Scientist: How does a small protein hold on to a surface crowded with arginines and lysines? That is the chemical problem at this site on tRNA-uridine aminocarboxypropyltransferase.

The target sequence is: MRIHKVHQLHKERLARSSKPFNARGANVNRCEFCQVHKDHCICEYQPETTSDAAFLLIMFDTEVLKPSNTGKLIADVIPETHAYLWSRTEPSEEMLALLNNEAYQPFVVFPEEQIEDKSLVRNEVIMEEGKTPLFILLDGSWREAGRMYRKSPYLHQLPVLSFKSEQLSNYIMRKASKDHQLATAEVASLVLDLFGEQQNARHLEHWFELFREHYLYSKRPVKGAERGMGLKRLIEFRTNLKVNNEI

The starting binder, a 70-residue minibinder, is: MSEYDKELDKMYDRFFSILLKNGFPEEDIDWILMLIENKGIDLEKAREMAKNASDEEVFEFLKKIFDKYQ

Folding the sequences together gives this model.
């Protein structure tokens, strides 16, 4: 299993936490890495991929401690996933240096209705020659993500990648989802689709479904738990990837 | 943003400023405001105080929440 930046942030933030809610992520029966109960740990199935994309997770301070966080799933799948805790008053100098690095072409993934300057809005990923896309996700509740954007001036001149209604509708239909809000990992899968990395997008979706199933096993009485097909679907997907890549 | 979301954002900004001026580290401020905004701890009183109370009254209210839930 590959250790990544979100694992490091979780460990560091947990070590300095003394608040009543710090124990949510510190349950002794949870895996240190995936945060699923140890009896249902998924880490042995962590994806191994290559990607031409980079992600930057700007995480609300308390988000990294939540066992239900899905930002870590992006880092599980995409090797170049950067992560920093958001600070309203003192943004990370290392993060700011990343945003100013000319090797990257940044896109803030965010709803266009919250963007005043519509000239910043993009519905496609159009790349400059020789640059790597840096997809910036604001990881928190929808109120927290909105606040992070509004209170982060260093994001306000960057292009904003937004999904068209058709793309969102097609995703929802494919997933048969009733939820009106997408998890951070689901947003990342839509971004990977737009960038043309469909295999990585599907891999992340299968990984997210496996995580969600195993996370829920620990939160329900045994009689209420549905045995999911998530592991079988993930393994079948990987088998088909190997066949297609060898042809 | 809804009118409710704008109200909560203004409340958050005011409470954040008051706690910061009184020497709270940002991560403690984020915890207090998460308790109120996301967990609903004393949310109705918080909304009223954000509109009507002095900064000193707001600070004492927020400090009481912090002390109770730490």
């Amino acid at each position: 299993m590959r250790i990544h930046k979100v694992h490091q942030l979780h460990k560091e933030r947990l070590a300095r936490s003394s608040k009543p809610f710090n124990a949510r992520g510190a349950n002794v029966n949870r895996c240190e890495f995936c945060q699923v109960h140890k009896d249902h740990c998924i880490c042995e199935y962590q994806p191994e991929t290559t990607s031409d994309a980079a992600f930057l997770l700007i995480m609300f301070d308390t988000e990294v401690l939540k066992p239900s966080n899905t930002g870590k799933l992006i880092a599980d799948v995409i090797p170049e996933t950067h992560a920093y805790l958001w600070s309203r008053t003192e943004p990370s100098e290392e993060m700011l240096a990343l945003l100013n690095n000319e090797a990257y072409q940044p896109f803030v993934v965010f709803p266009e209705e919250q963007i005043e300057d519509k000239s910043l809005v993009r519905n496609e990923v159009i790349m400059e020659e020789g640059k790597t896309p840096l997809f910036i996700l604001l990881d928190g509740s929808w109120r927290e993500a909105g606040r992070m954007y509004r209170k982060s001036p260093y994001l306000h001149q960057l292009p904003v990648l937004s999904f068209k209604s058709e793309q969102l509708s097609n995703y929802i239909m494919r997933k048969a989802s009733k939820d009106h809000q997408l998890a951070t990992a689901e947003v990342a899968s839509l971004v990977l689709d737009l960038f043309g990395e469909q295999q990585n997008a599907r891999h992340l979706e299968h990984w997210f479904e496996l995580f969600r199933e195993h996370y829920l096993y620990s939160k329900r009485p045994v009689k209420g738990a549905e045995r999911g097909m998530g592991l079988k679907r993930l393994i079948e997907f990987r088998t088909n990837l190997k066949v297609n890549n060898e042809i | 943003m809804s009118e409710y979301d704008k109200e909560l954002d203004k409340m958050y900004d005011r409470f954040f400023s008051i706690l910061l001026k009184n020497g709270f580290p940002e991560e403690d401020i984020d915890w207090i405001l998460m308790l109120i905004e996301n967990k609903g701890i004393d949310l109705e009183k918080a909304r009223e105080m954000a509109k009507n109370a002095s900064d000193e009254e707001v600070f004492e209210f927020l400090k009481k929440i912090f002390d109770k839930y730490q």

Colleague: Those side chains offer charged tips for salt bridges and greasy stems to lean on, with a few acidic and aromatic neighbours among them. The binder meets them mainly with its first two helices. Every structure and outcome here is computed, and nothing is measured.

Scientist: With the start as the reference, how would you categorise the binder mutations Asp28Trp/Leu35Phe/Glu37Asp?

Colleague: Predicted to reduce affinity. Trp28 trades a salt bridge with the target's Lys19 for contact with its Pro20, and Phe35 only grazes the target's Phe21. The shorter Asp37 pairs with the target's Arg143 and Arg147 but sits near the like-charged Glu144. In helix 1, the binder's Asp5 and Asp9 lose their bridges to Arg143 and Arg147, respectively. The new aromatic contacts may not repay those losses.

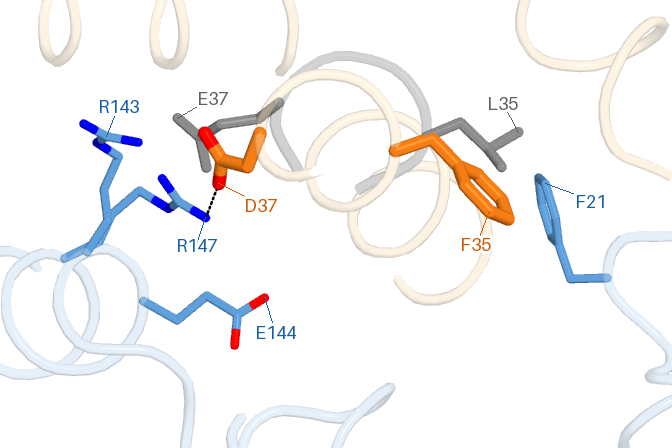
Glu37Asp and Leu35Phe near the target's Phe21, Arg143, Glu144 and Arg147, with old side chains gray, new ones orange and target residues blue. Each close-up shows one of several predicted models, with close polar atoms joined by dashes; the discussion ignores those that don't recur across predictions.

Scientist: Does Glu27His undermine what the reference already does well?

Colleague: No, it is predicted to build on it, and this design becomes the reference. In helix 2, Glu27 bridges to the target's Arg16 but also lies close to its Asp61. The largely uncharged histidine gives up that bridge and rests against the target's Arg13. Relief from the repulsion plausibly helps: even a basic surface has spots that suit an acid poorly.

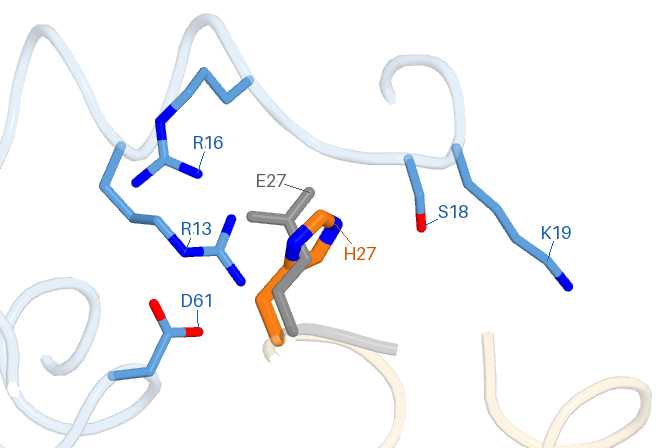
Glu27His with the target's Arg13, Arg16, Lys19 and Asp61.

Scientist: Should Leu8Phe/Glu37Asn go into affinity maturation?

Colleague: No, predicted binding falls sharply. Phe8 leans on the target's Arg143 just as leucine does, but neutral Asn37 loses the salt bridge to Arg147 and hardly reaches Arg143. The binder's Tyr4 gains a hydrogen bond to Arg143, while its Asp5 loses the bridge there. I suspect the lost charge pairs, though neither mutation is isolated.

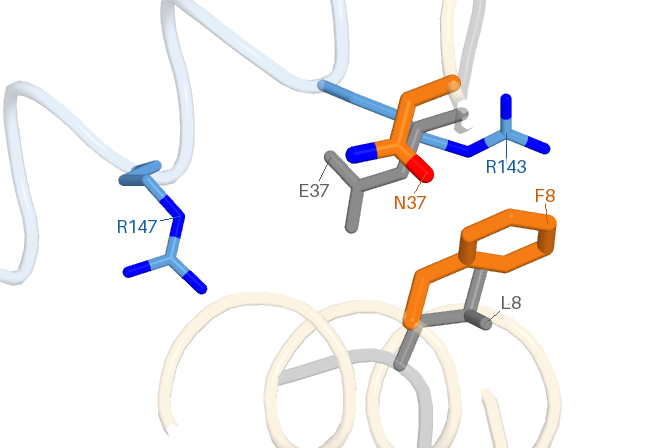
Leu8Phe and Glu37Asn beside the target's Arg143 and Arg147.

Scientist: I wonder whether Tyr4Trp/Tyr12Phe makes a weaker binder.

Colleague: Yes, weaker in the prediction. Both are in helix 1. Trp4 makes fuller contact with the target's Arg143 than tyrosine does. Phe12 stays against the target's Arg147 but loses touch with Lys151. Removing a hydroxyl among charged groups could be the cost, although the tryptophan may contribute.

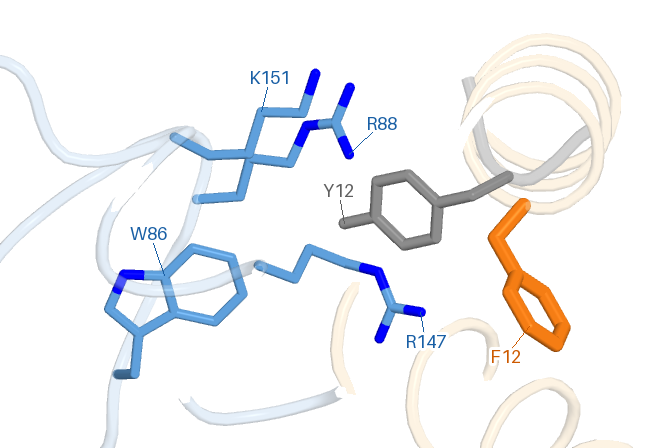
Tyr12Phe among the target's Trp86, Arg88, Arg147 and Lys151.

Scientist: Does Asp9Glu do anything to binding at all?

Colleague: Not really; it is modelled as neutral, so the reference keeps aspartate. Asp9 bridges to the target's Arg147, Arg150 and Lys151. Glutamate keeps the arginines and lies along Arg150, but lets go of the lysine. Either length of acid seems to serve.

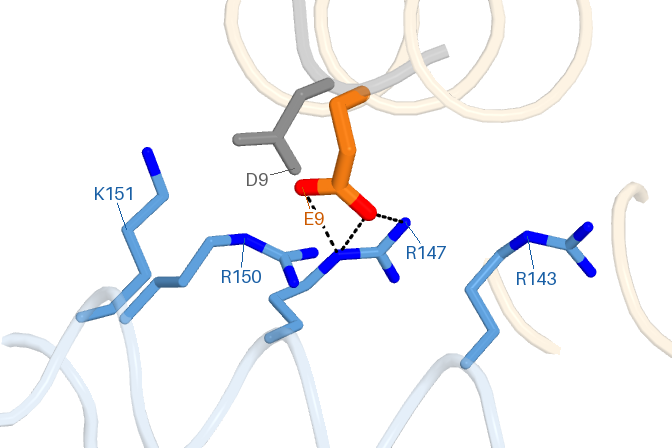
Asp9Glu facing the target's Arg147, Arg150 and Lys151.

Scientist: Would Asp13Asn/Glu26Leu strengthen the grip?

Colleague: No, the predicted grip is far weaker, and the binder cannot be placed reliably. In the reference, Asp13 in helix 1 bridges to the target's Arg88 and Lys151. Glu26 in helix 2 hydrogen-bonds to the target's Ser87 and Thr89 and to the backbone of Arg88 and Thr89. Asparagine lacks the charge and leucine's side chain cannot hydrogen-bond, so either mutation could remove an anchor.

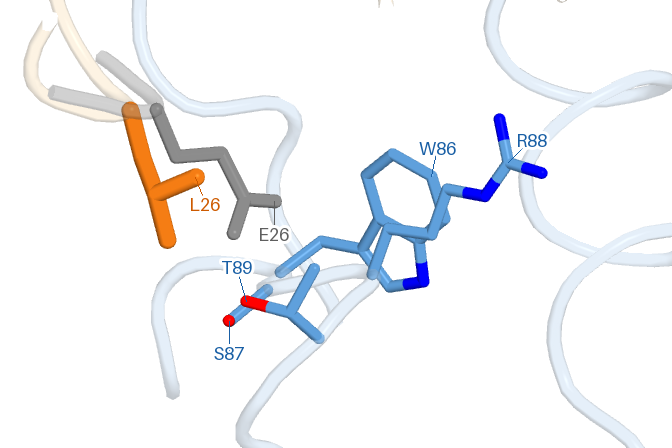
Glu26Leu, laid onto the reference pose, by the target's Ser87, Arg88 and Thr89.

Scientist: Which category fits Tyr12Ser/Met34Phe/Gln70Arg?

Colleague: Affinity-reducing, by a wide predicted margin. Where Tyr12 lies against the target's Arg147 and Lys151, little Ser12 only brushes Arg88 and Arg147. Phe34 meets the target's Lys66, whereas methionine skims Thr62 and Glu144. At the binder's tail, Arg70 keeps glutamine's contact with the target's Lys19 but brings a positive charge to it. Serine's short reach and that added charge are both suspects.

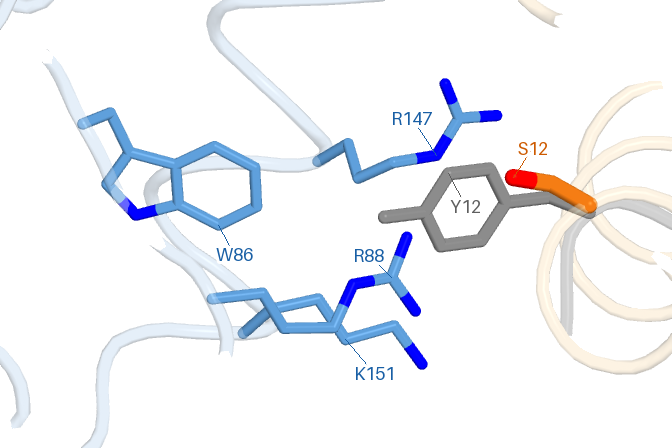
Tyr12Ser with the target's Trp86, Arg88, Arg147 and Lys151.

Scientist: Does Asp5Glu/Tyr12Asn undercut the reference's strengths?

Colleague: No, predicted binding improves, and both mutations enter the reference. Glu5 preserves aspartate's salt bridge to the target's Arg143. Asn12 gives up Lys151, stays against Arg147 and adds a hydrogen bond to Arg88. Its amide may offer polarity that phenylalanine lacks and reach that serine lacks, but each of those designs carries other mutations too.

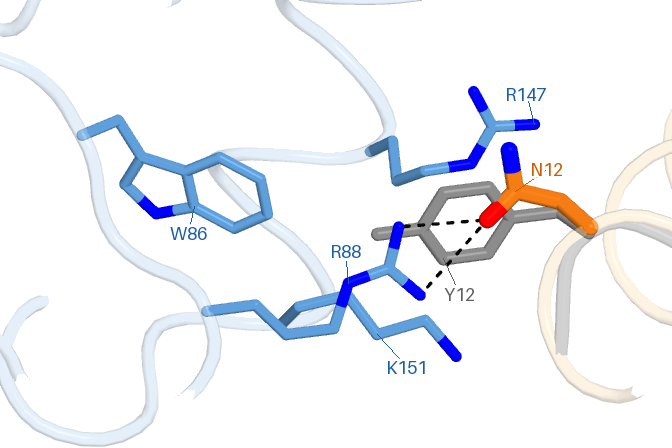
Tyr12Asn amid the target's Trp86, Arg88, Arg147 and Lys151.

Scientist: Does Leu8Phe/Asp13Pro/Leu20Met belong in affinity maturation?

Colleague: No, it is predicted to bind far worse, with no trustworthy pose. In the reference, Leu8 has only glancing contact with the target's Arg143 and Arg147, as does Leu20 with Thr89. Pro13 removes the acid that pairs with Arg88 and Lys151, and proline can also kink a helix. That makes it the likeliest cause, though unproven.

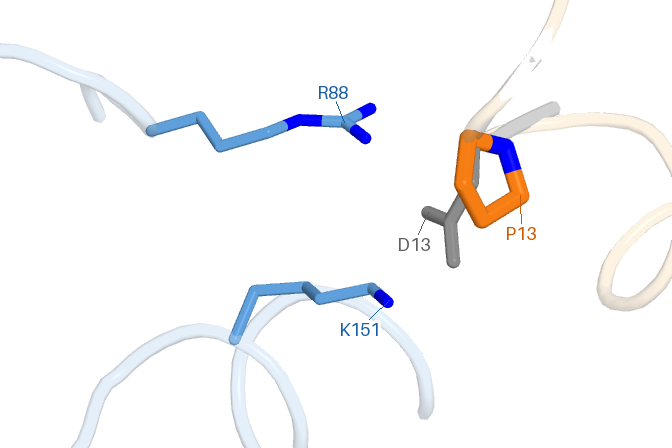
Asp13Pro, superimposed on the reference pose, near the target's Arg88 and Lys151.

Scientist: Can you tell me whether Phe16Tyr weakens the binder?

Colleague: Yes, the model has it weaker. Phe16, in helix 1, nestles against the target's Arg88 and Thr89. Tyrosine keeps only Arg88, and the binder's Glu26 also stops resting against that arginine. The hydroxyl is the sole difference, so it presumably disturbs a snug fit against this loop.

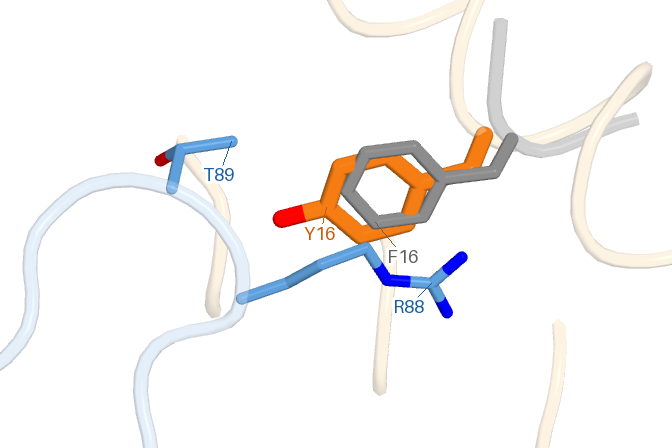
Phe16Tyr against the target's Arg88 and Thr89.

Scientist: Does Glu5Asp/Asp30Trp have any effect on binding?

Colleague: Little is predicted, and the reference stands. Asp5 still bridges to the target's Arg143. In helix 2, Trp30 extends aspartate's contact with the target's Phe60 to Asp61, Trp86, Arg88 and Arg147, and the binder's His27 gains a backbone hydrogen bond with Arg13. However, the binder's Asn12 loses its hydrogen bond to Arg88, and its Trp31 shifts from the target's Thr62 to Phe21. The gains and losses may simply cancel.

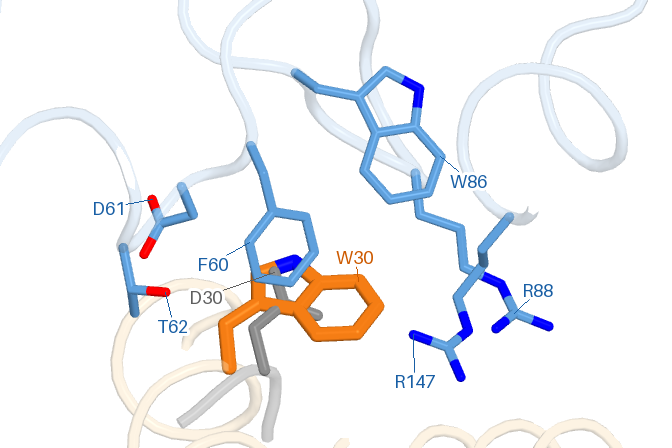
Asp30Trp with the target's Phe60, Asp61, Trp86, Arg88 and Arg147.

Scientist: Would Phe24Trp/Asp30Ala/Asn38Glu tighten the binder's hold?

Colleague: Yes, the computed hold is stronger, and this becomes the reference. Loop position 24 has no lasting target contact with either ring. Ala30 sits against the target's Phe60 and Asp61, removing an acid from beside another acid. Glu38 exchanges asparagine's hydrogen bond with the target's Glu144 for one with Ser141 and a salt bridge to Arg143, though it now has Glu144's like charge nearby. Better charge placement is a reasonable reading, but the credit belongs to the set.

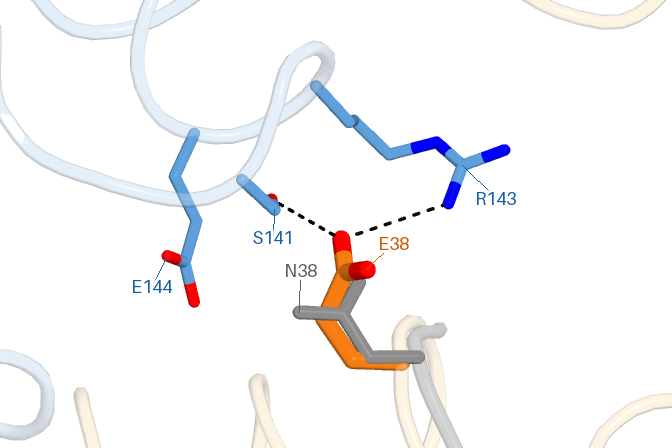
Asn38Glu beside the target's Ser141, Arg143 and Glu144.

Scientist: How would you classify Phe16Gln/Glu38Gln?

Colleague: Strongly affinity-reducing, as predicted. Gln16 keeps the target's Arg88 but loses Thr89. Gln38 hydrogen-bonds to the target's Lys66 and Glu144 instead of holding Ser141 and Arg143. The binder's Glu5 and Glu37 also lose their polar links to Arg143, and its Glu26 no longer leans on Arg88. Both patches appear to loosen, and either mutation could dominate.

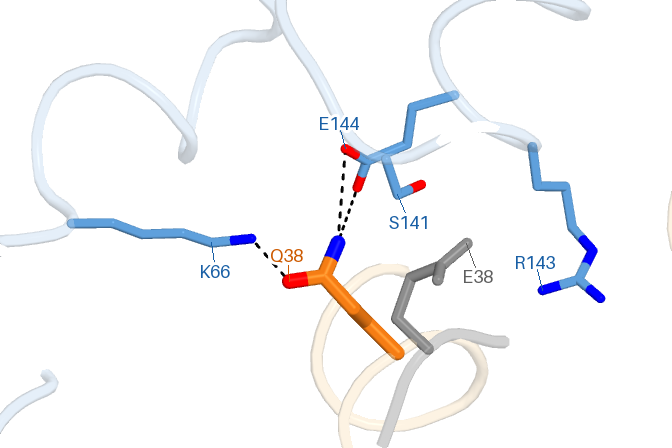
Glu38Gln among the target's Lys66, Ser141, Arg143 and Glu144.

Scientist: Does Asp9Gly undermine what the reference does well?

Colleague: Yes, severely, according to the prediction. The bridges to the target's Arg147, Arg150 and Lys151 vanish, leaving faint contact with Arg147. The binder's Met1 leaves Arg150, Glu37 loses its backbone hydrogen bond with Arg143, and Glu38 loses Ser141 while gaining a bridge to Lys66. Since glutamate is tolerated at position 9, the negative charge probably matters, though glycine may also destabilise the helix.

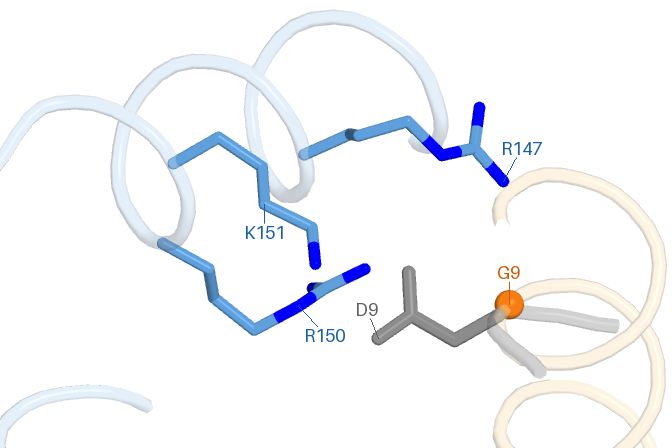
Asp9Gly opposite the target's Arg147, Arg150 and Lys151.

Scientist: Should Glu26Thr/Glu37Thr/Gln70Trp go forward into maturation?

Colleague: No, expected binding is much poorer, and no dependable pose emerges. Threonine is short and uncharged, so it probably cannot reproduce Glu26's hydrogen bonds to the target's Ser87–Thr89 loop, and it cannot form Glu37's salt bridge to Arg147. Gln70 only skims the target's Lys19 in the reference, making the lost glutamates the likelier explanation.

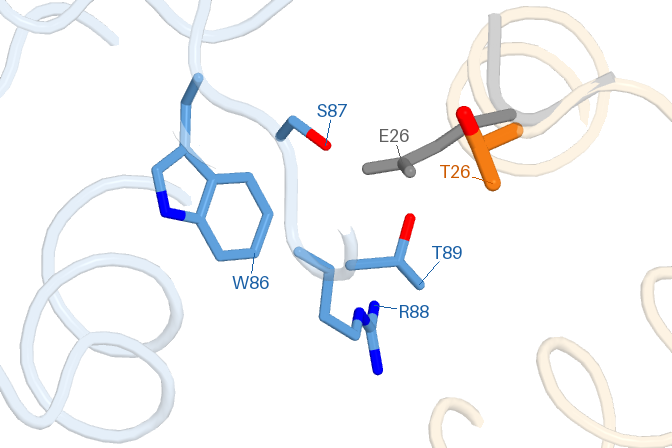
Glu26Thr, overlaid on the reference pose, next to the target's Ser87, Arg88 and Thr89.

Scientist: Which design comes out best overall?

Colleague: The one carrying Asp5Glu/Tyr12Asn/Phe24Trp/Glu27His/Asp30Ala/Asn38Glu. It is predicted to bind far better than the start, with a confidently modelled interface.

Its sequence is: MSEYEKELDKMNDRFFSILLKNGWPEHDIAWILMLIEEKGIDLEKAREMAKNASDEEVFEFLKKIFDKYQ

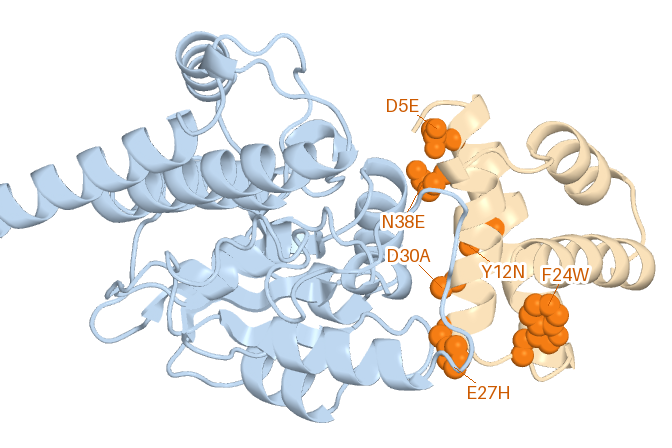
The whole final complex, with the target pale blue, the binder pale orange and side chains that differ from the start as orange spheres.

Scientist: So what does this target want from a binder?

Colleague: The predictions favor well-placed acids. Binder position 9 takes aspartate or glutamate facing the target's Arg147 and Arg150. Asp13 pairs with Arg88 and Lys151, Glu26 hydrogen-bonds to the Ser87–Thr89 loop, Glu37 holds Arg147, and acids at 5 and 38 engage Arg143. Among these, only position 9 is mutated alone, so the rest are less certain.

Between the acids, the predictions favor phenylalanine at binder position 16 against the target's Arg88 and Thr89, and a polar side chain with some reach, such as asparagine, at 12. Near the target's Asp61, they favor histidine at binder position 27 and, more tentatively, alanine at 30. They argue against stripping the anchoring acids, putting glycine or proline in their place in helix 1, adding a hydroxyl to Phe16, or counting on larger aromatic rings just because they touch more of the target.